Designing a minibinder for a bacterial DUF402 domain-containing protein

The target is a bacterial DUF402 domain-containing protein.

Target sequence: MRVTPAPGDVVRVVMTKWGRRPHWEFDGVLLGSDHHGDWIGLSTGSTMSRPGADYVAPVDQVILVPAPGANAERGWVATFHAAHGPVHTYVDMTTPPYWDRFEVHAVDLDLDVIRGTAGRVWVDDEDEFAQHRVELGYPDEIVELAVATAERVHRAVLDEAAPFDGSAGTWLNLLAHR

Starting binder sequence: MTAEEFKRNLEEALELFQKAVEEGDKELAREQLERLKELREAARSNPELKNVWDAFKQAYIKQRDDFRDKFQ

Structure prediction before any mutation:
Amino acid sequence: MRVTPAPGDVVRVVMTKWGRRPHWEFDGVLLGSDHHGDWIGLSTGSTMSRPGADYVAPVDQVILVPAPGANAERGWVATFHAAHGPVHTYVDMTTPPYWDRFEVHAVDLDLDVIRGTAGRVWVDDEDEFAQHRVELGYPDEIVELAVATAERVHRAVLDEAAPFDGSAGTWLNLLAHR
Amino acid sequence: MTAEEFKRNLEEALELFQKAVEEGDKELAREQLERLKELREAARSNPELKNVWDAFKQAYIKQRDDFRDKFQ
Repeated sequence: MRVTPAPGDVVRVVMTKWGRRPHWEFDGVLLGSDHHGDWIGLSTGSTMSRPGADYVAPVDQVILVPAPGANAERGWVATFHAAHGPVHTYVDMTTPPYWDRFEVHAVDLDLDVIRGTAGRVWVDDEDEFAQHRVELGYPDEIVELAVATAERVHRAVLDEAAPFDGSAGTWLNLLAHR
Repeated sequence: MTAEEFKRNLEEALELFQKAVEEGDKELAREQLERLKELREAARSNPELKNVWDAFKQAYIKQRDDFRDKFQ
């Protein structure tokens, strides 16, 4: 029995809010890995759950969990949507994700970098971040990580720098033909 | 307001917003956008409502983008 996932395995994404508060949880399929990180597929019709609410994926999506490295460079999880979805790219600012067997864990830090379907890029939920850093008691180093990562990712998405350079297309194609 | 009432209000506002944008009814679209902003604000201080809001956030983003594209 394997103790780490391999391509084709079902894996679980476990996102929380600061203080071990429940957030999104859902199953996906590990598609594989490259130098950017681990790629998880979420097919159209899949359910994503949080306390008291479900979301049904309207299009195929692939999630990039950044490769091991310096924590300052890994404070995000990116989701790339297939055509005709509600957004093109949705990057959550998080604590550095980590694997525990077949589960990947990250704490969502509110800030998001989004590319809409019309190509506009923005940082979202700054007011929620300002509220939560006080109410949930974010340590200074977590605040600094979230802000710095959002600035860096915002630039990378705007510039279409790797991995926001269309690399997800290969993984979306793989998911669609499974 | 209960989570069920909030969900119904949110779904209605999103549906009316989407239709208003599609039909070019800028005044109705603005009214529904303000309603959606009020619902978002109500959810900010209530974890149960926030959970519901987050399930519709991407629909809100899509329709807000559509509004901006239509009525720039």

All structures and binding effects described here are computed predictions, not measurements.

Problem 1. The binder's N51 hydrogen-bonds to the target's R50 and P51 backbone. Its Q58 hydrogen-bonds to target Y55 and rests against P86 and Y90, and its K62 also meets P86. What does N51D/Q58F/K62I do?

Solution. Predicted binding is far weaker than for the starting design, with no reliable placement on the target. Lost hydrogen bonds or the bulk of phenylalanine could be responsible.

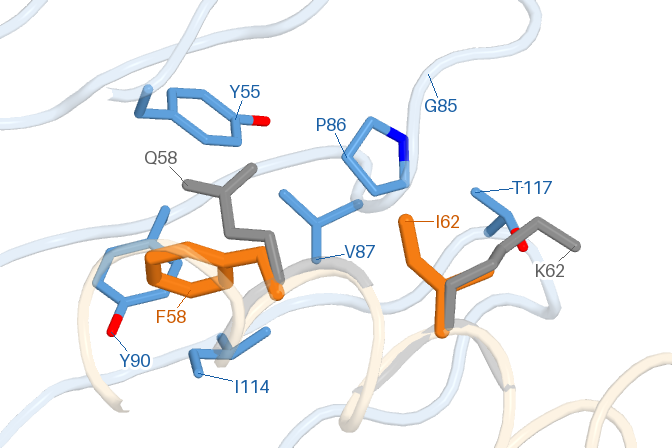
Q58F and K62I near target Y55, P86 and Y90, overlaid on the earlier pose, with old side chains gray, new ones orange and target residues blue. Dashes in these pictures mark polar contacts in a single prediction; only those that persist from model to model count as bonds in the text.

Problem 2. The binder's R44 forms a salt bridge with target D127, while Q58 and K62 flank target P86. How does R44N/Q58V/K62Y fare?

Solution. It is expected to be a much weaker binder, and its position is uncertain. Asparagine and valine may be too short to replace the original contacts, though tyrosine could also contribute.

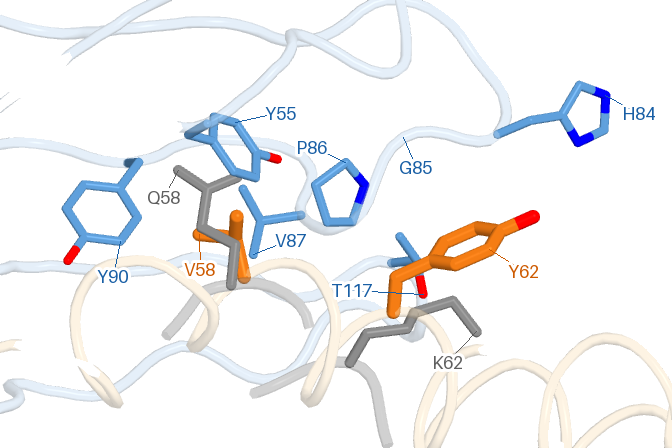
K62Y and Q58V beside target Y55, P86 and Y90.

Problem 3. The binder's R64 only grazes target W122. What happens with N51Y/Q58F/R64I, which also replaces the hydrogen-bonding partners of target R50 and Y55?

Solution. This is a far poorer predicted binder, lacking a convincing docked structure. Aromatic rings may fit badly where the smaller amides sat, but no mutation is isolated.

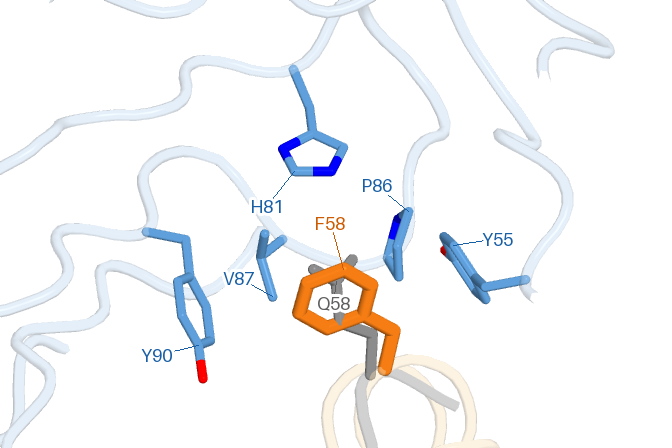
Q58F among target Y55, P86, V87 and Y90.

Problem 4. The binder's R68 lies against target R120, and its D69 forms a salt bridge with that arginine. N51 hydrogen-bonds to target R50 and P51. What follows from N51D/R68V/D69E?

Solution. Predicted binding is much weaker. The binder's D51 gains a salt bridge with target R50 but loses the backbone hydrogen bond to P51. V68 hardly reaches target R120, and E69 only brushes A118. The new charge pair apparently cannot offset these losses.

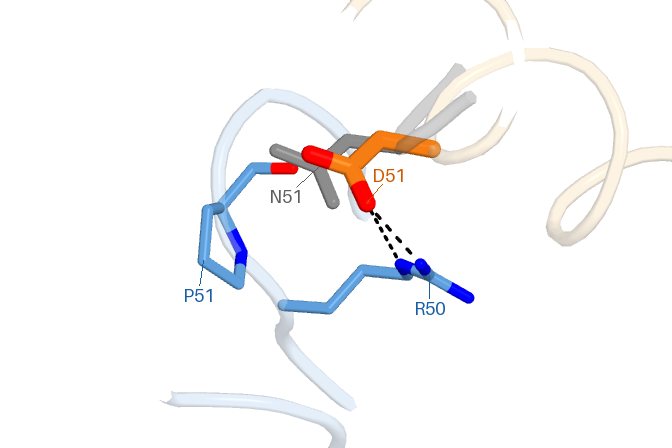
N51D beside target R50 and P51.

Problem 5. The binder's R44 pairs with target D127, its D54 pairs with target R50, and its I61 sits on target V87 and W122. What is the effect of R44K/D54M/I61L?

Solution. The variant is expected to be a far weaker binder, with no dependable binding arrangement. Losing the charge at position 54 is a plausible cause, although the two conservative swaps may matter too.

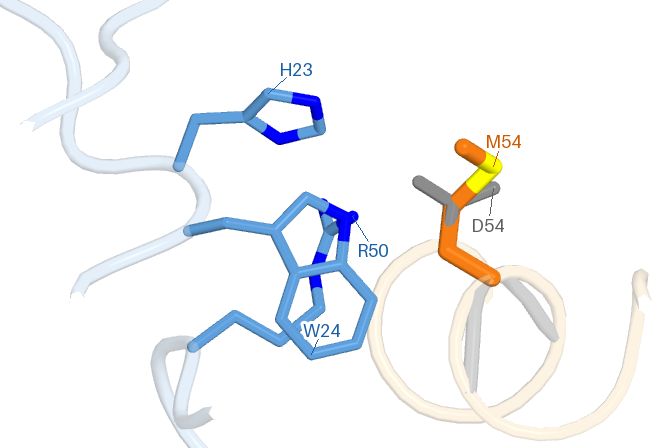
D54M near target H23, W24 and R50, overlaid on the earlier pose.

Problem 6. The binder's N51 touches target R50 and P51. What does N51E do alone?

Solution. Predicted binding is far weaker, and the binder cannot be placed reliably. Glutamate is longer than asparagine and cannot donate a hydrogen bond to a backbone carbonyl, which probably outweighs any attraction to target R50.

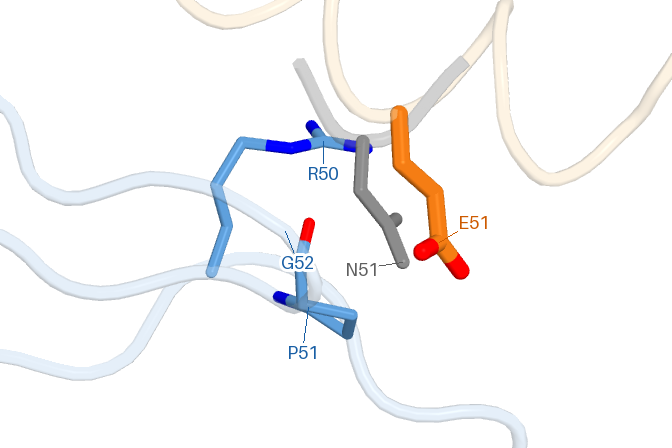
N51E next to target R50, P51 and G52.

Problem 7. The binder's K57 hydrogen-bonds to target Y90 and forms salt bridges with D112, D124 and D125. Binder D54 and K62 meet target R50 and P86, respectively. How does D54K/K57E/K62S compare?

Solution. It is a much poorer predicted binder, and no credible complex emerges. Both charge reversals would put like charges together, so repulsion is a likely explanation.

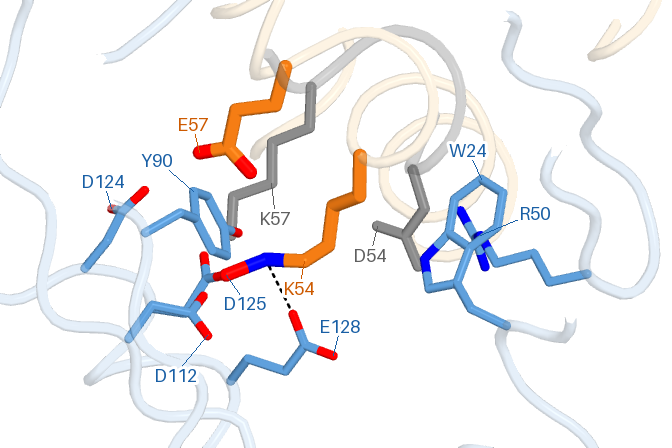
K57E and D54K near target R50, Y90, D112, D124 and D125.

Problem 8. The binder's Q72 lightly touches target R120, while R44 and K62 contact target D127 and P86. What comes of R44S/K62I/Q72I?

Solution. Predicted binding is much weaker, with the docking unresolved, so the starting design remains the best design so far. Serine may be too small to reach target D127, but the isoleucines could share the blame.

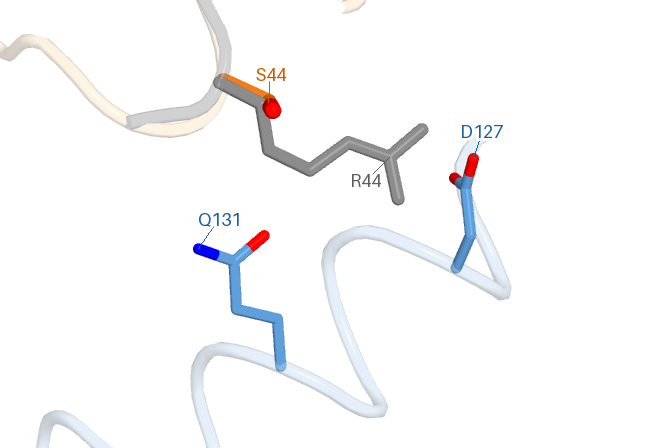
R44S near target D127 and Q131, overlaid on the earlier pose.

Problem 9. What if the binder's final residue, which just brushes target R120, receives Q72E alone?

Solution. This is expected to be a stronger binder, and Q72E is carried forward. E72 itself makes no lasting target contact. Elsewhere, binder R40 gains salt bridges with target D125 and D127, and R44 gains a hydrogen bond to Q131, while the binder's K57 and D69 lose their bridges to target D124 and R120. The effect appears indirect, and the contacts do not reveal its origin.

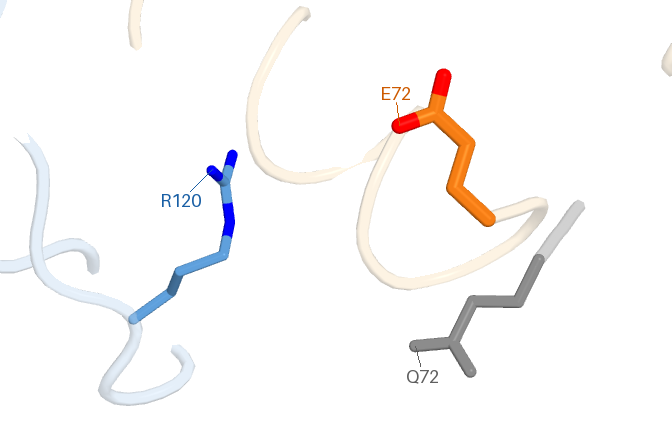
Q72E and target R120.

Problem 10. In the best design so far, binder D54 pairs with target R50, D65 pairs with target R120 and lies on W122, and D69 skims target A118. What does D54G/D65S/D69F do?

Solution. Predicted binding is weaker. The binder's G54 and S65 make only faint contacts, and F69 has no steady partner. Leaving both target arginines without these salt bridges probably explains the decline.

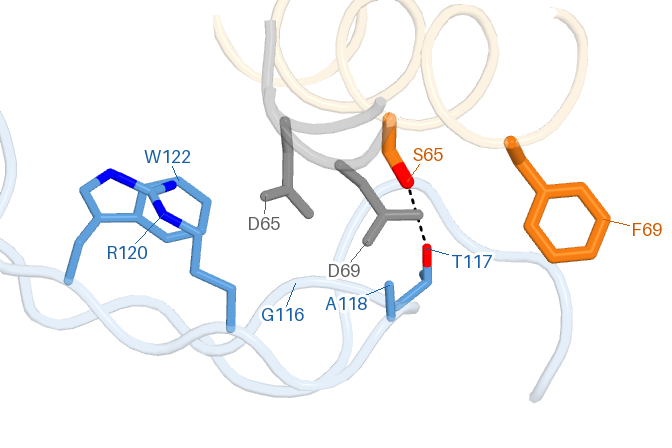
D65S and D69F near target T117, A118, R120 and W122.

Problem 11. The binder's F6 makes no steady target contact, R44 engages target D127 and Q131, and Q58 meets target Y55 and P86. How does F6Y/R44M/Q58L fare?

Solution. It is a better predicted binder and becomes the best design so far. The binder's L58 nestles among target Y55, P86, V87 and Y90. M44 lies along target D127 and E128, with a backbone hydrogen bond to Q131, and Y6 stays out of contact. Leucine likely suits the largely nonpolar patch, though this round cannot apportion the gain.

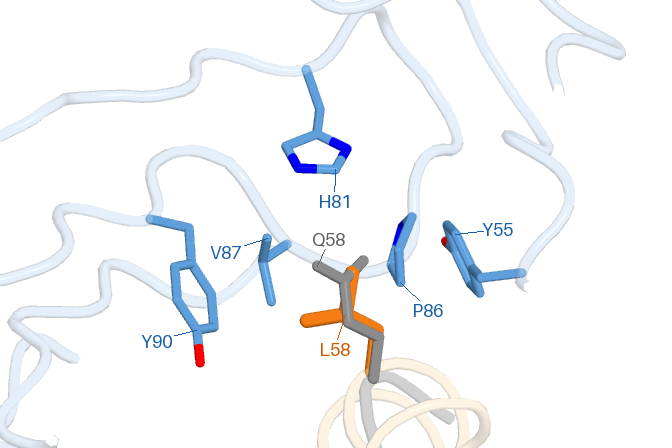
Q58L among target Y55, P86, V87 and Y90.

Problem 12. The binder's R40 forms salt bridges with target D125 and D127, V52 grazes target A53, and D65 pairs with target R120. What happens with R40Q/V52T/D65R?

Solution. The result is expected to be a far weaker binder, without a trustworthy placement. Neutralizing position 40 and putting an arginine opposite target R120 could each be costly.

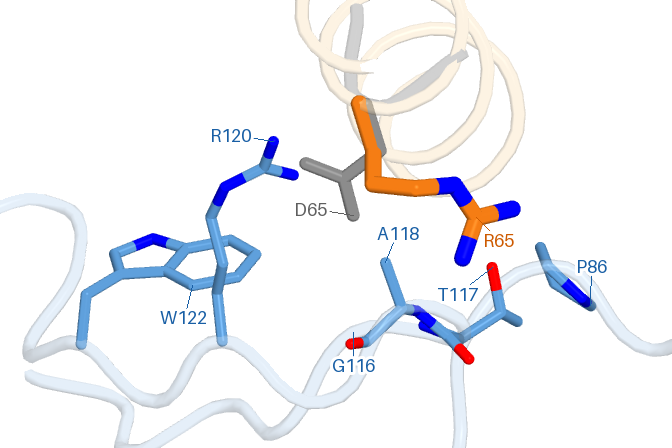
D65R near target T117, R120 and W122, overlaid on the earlier pose.

Problem 13. The binder's L58 sits among target Y55, P86, V87 and Y90. What is the effect of L58N?

Solution. Predicted binding is far weaker, and the binding position becomes uncertain. Asparagine is about as large as leucine but polar. It probably offers neither leucine's hydrophobic packing nor the original glutamine's reach to target Y55.

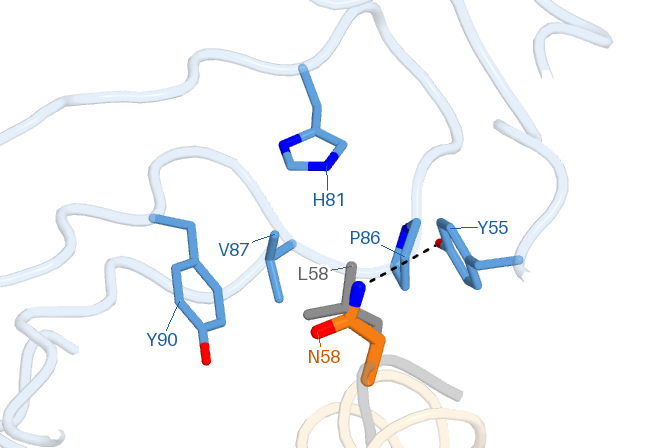
L58N beside target Y55, P86, V87 and Y90.

Problem 14. The binder's K50 forms a salt bridge with target E128. What does K50Q do?

Solution. Predicted binding is essentially unchanged, and the mutation is not kept. The binder's Q50 hardly touches target E128, while other contacts shift in both directions. This salt bridge appears dispensable.

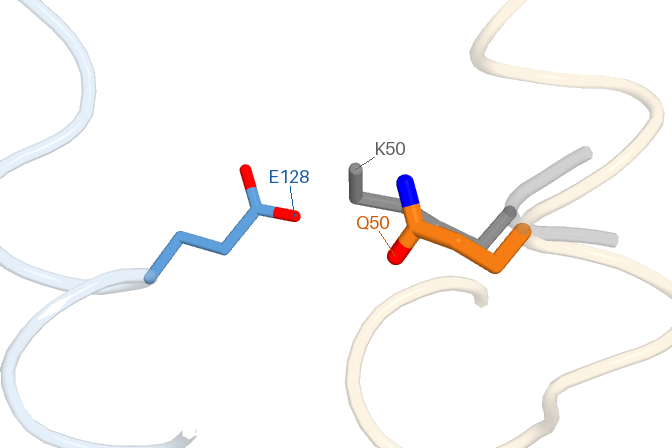
K50Q and target E128.

Problem 15. The binder's R40 pairs with target D125 and D127, N51 meets target R50 and P51, and D54 pairs with target R50. How does R40M/N51Q/D54N compare?

Solution. It is a much poorer predicted binder. M40 has no stable partner, Q51 keeps the target's P51 but loses R50, and N54 touches target R50 without a salt bridge. Losing these polar links together is the likely reason.

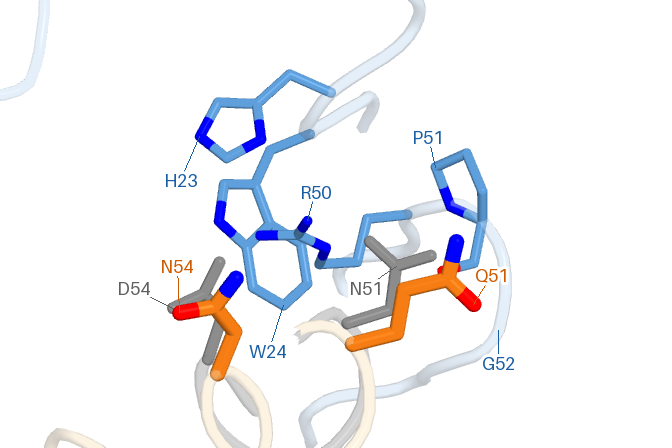
N51Q and D54N near target W24, R50 and P51.

Problem 16. What follows from L58V, at the binder leucine lying against target Y55, P86, V87 and Y90?

Solution. The variant is expected to be a weaker binder. V58 retains target Y55 and P86 but misses V87 and Y90. Valine is nonpolar, yet seems too short to fill the site.

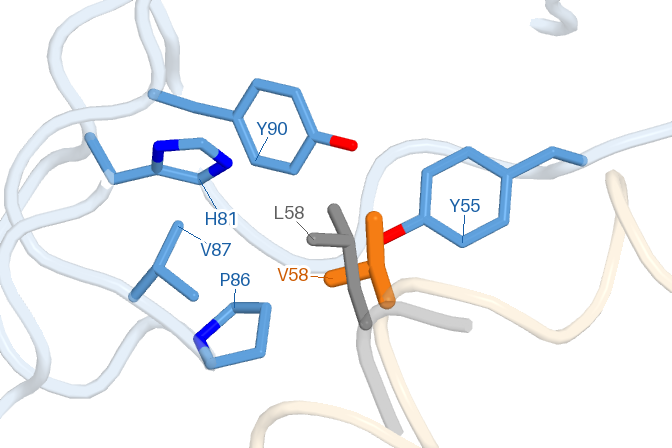
L58V among target Y55, P86, V87 and Y90.

Problem 17. The binder's S45 has no steady target contact. Its R68 lies against the like-charged target R120, with which D69 forms a salt bridge. What does S45Q/R68I/D69N do?

Solution. Predicted binding is stronger, and all three mutations are carried forward. I68 rests on target R120, N69 only brushes A118 and R120, and Q45 stays out of contact. The binder's I61 and D65 also regain contact with target I114 and W122, though some other contacts lapse. Relieving repulsion while keeping the packing may outweigh the lost salt bridge, but no mutation is tested alone.

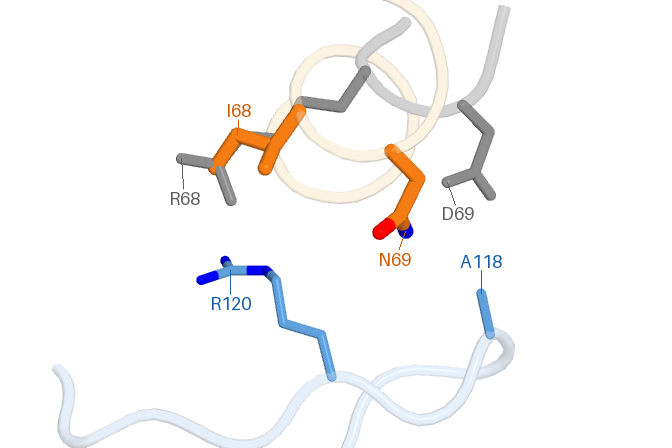
D69N and R68I beside target A118 and R120.

Problem 18. The binder's A55 skims target W24, A53, D54 and Y55. Its K62 touches target P86 and hydrogen-bonds to T117, and its D65 engages target R120 and W122. How does A55M/K62E/D65M fare?

Solution. This is a far poorer predicted binder. M55, E62 and M65 lie against target A53, P86 and W122, respectively, but the T117 hydrogen bond and R120 salt bridge vanish, and binder I68 leaves R120. Nonpolar contact apparently does not replace these interactions.

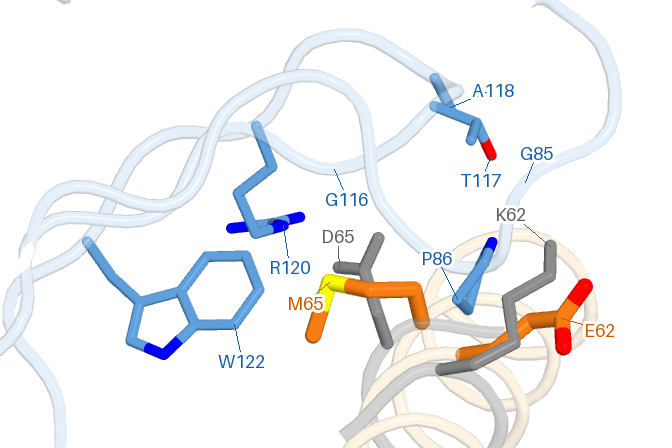
D65M and K62E near target P86, T117, R120 and W122.

The best design overall comes from round 17 and carries F6Y/R44M/S45Q/Q58L/R68I/D69N/Q72E. It is expected to be a far stronger binder than the starting design, and its interface is modelled with confidence.

Final binder sequence: MTAEEYKRNLEEALELFQKAVEEGDKELAREQLERLKELREAAMQNPELKNVWDAFKLAYIKQRDDFINKFE

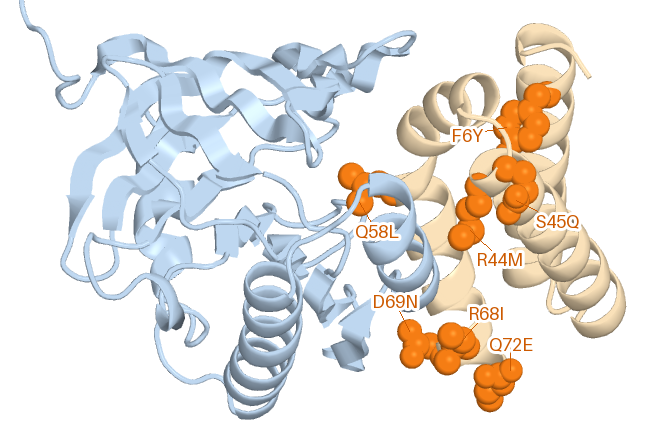
The whole final complex, with the target pale blue, the binder pale orange and side chains that differ from the start as orange spheres.

The predictions favor a nonpolar center surrounded by matched charges, mostly on the binder's third helix. Single mutations most clearly support leucine at binder position 58, against target Y55, P86 and Y90, and asparagine over glutamate at 51, beside target R50 and P51. The binder's I61 extends the nonpolar contact to target I114 and W122.

Support for the other positions comes from combined mutations and modelled contacts. Positive side chains at binder positions 40, 57 and 64 face the acidic patch of target D112, D124, D125 and D127, while aspartates at 54 and 65 pair with target R50 and R120. Lysine at 62 reaches target P86 and T117. Methionine suits 44, isoleucine suits 68, and the charge at 50 appears optional. Glutamate at 72 helps the prediction without a steady contact.

The predictions disfavor asparagine or valine in place of the binder's L58, glutamate at 51, and combinations that put an aromatic ring at 58 or remove or reverse the charges at 40, 54, 57 and 65.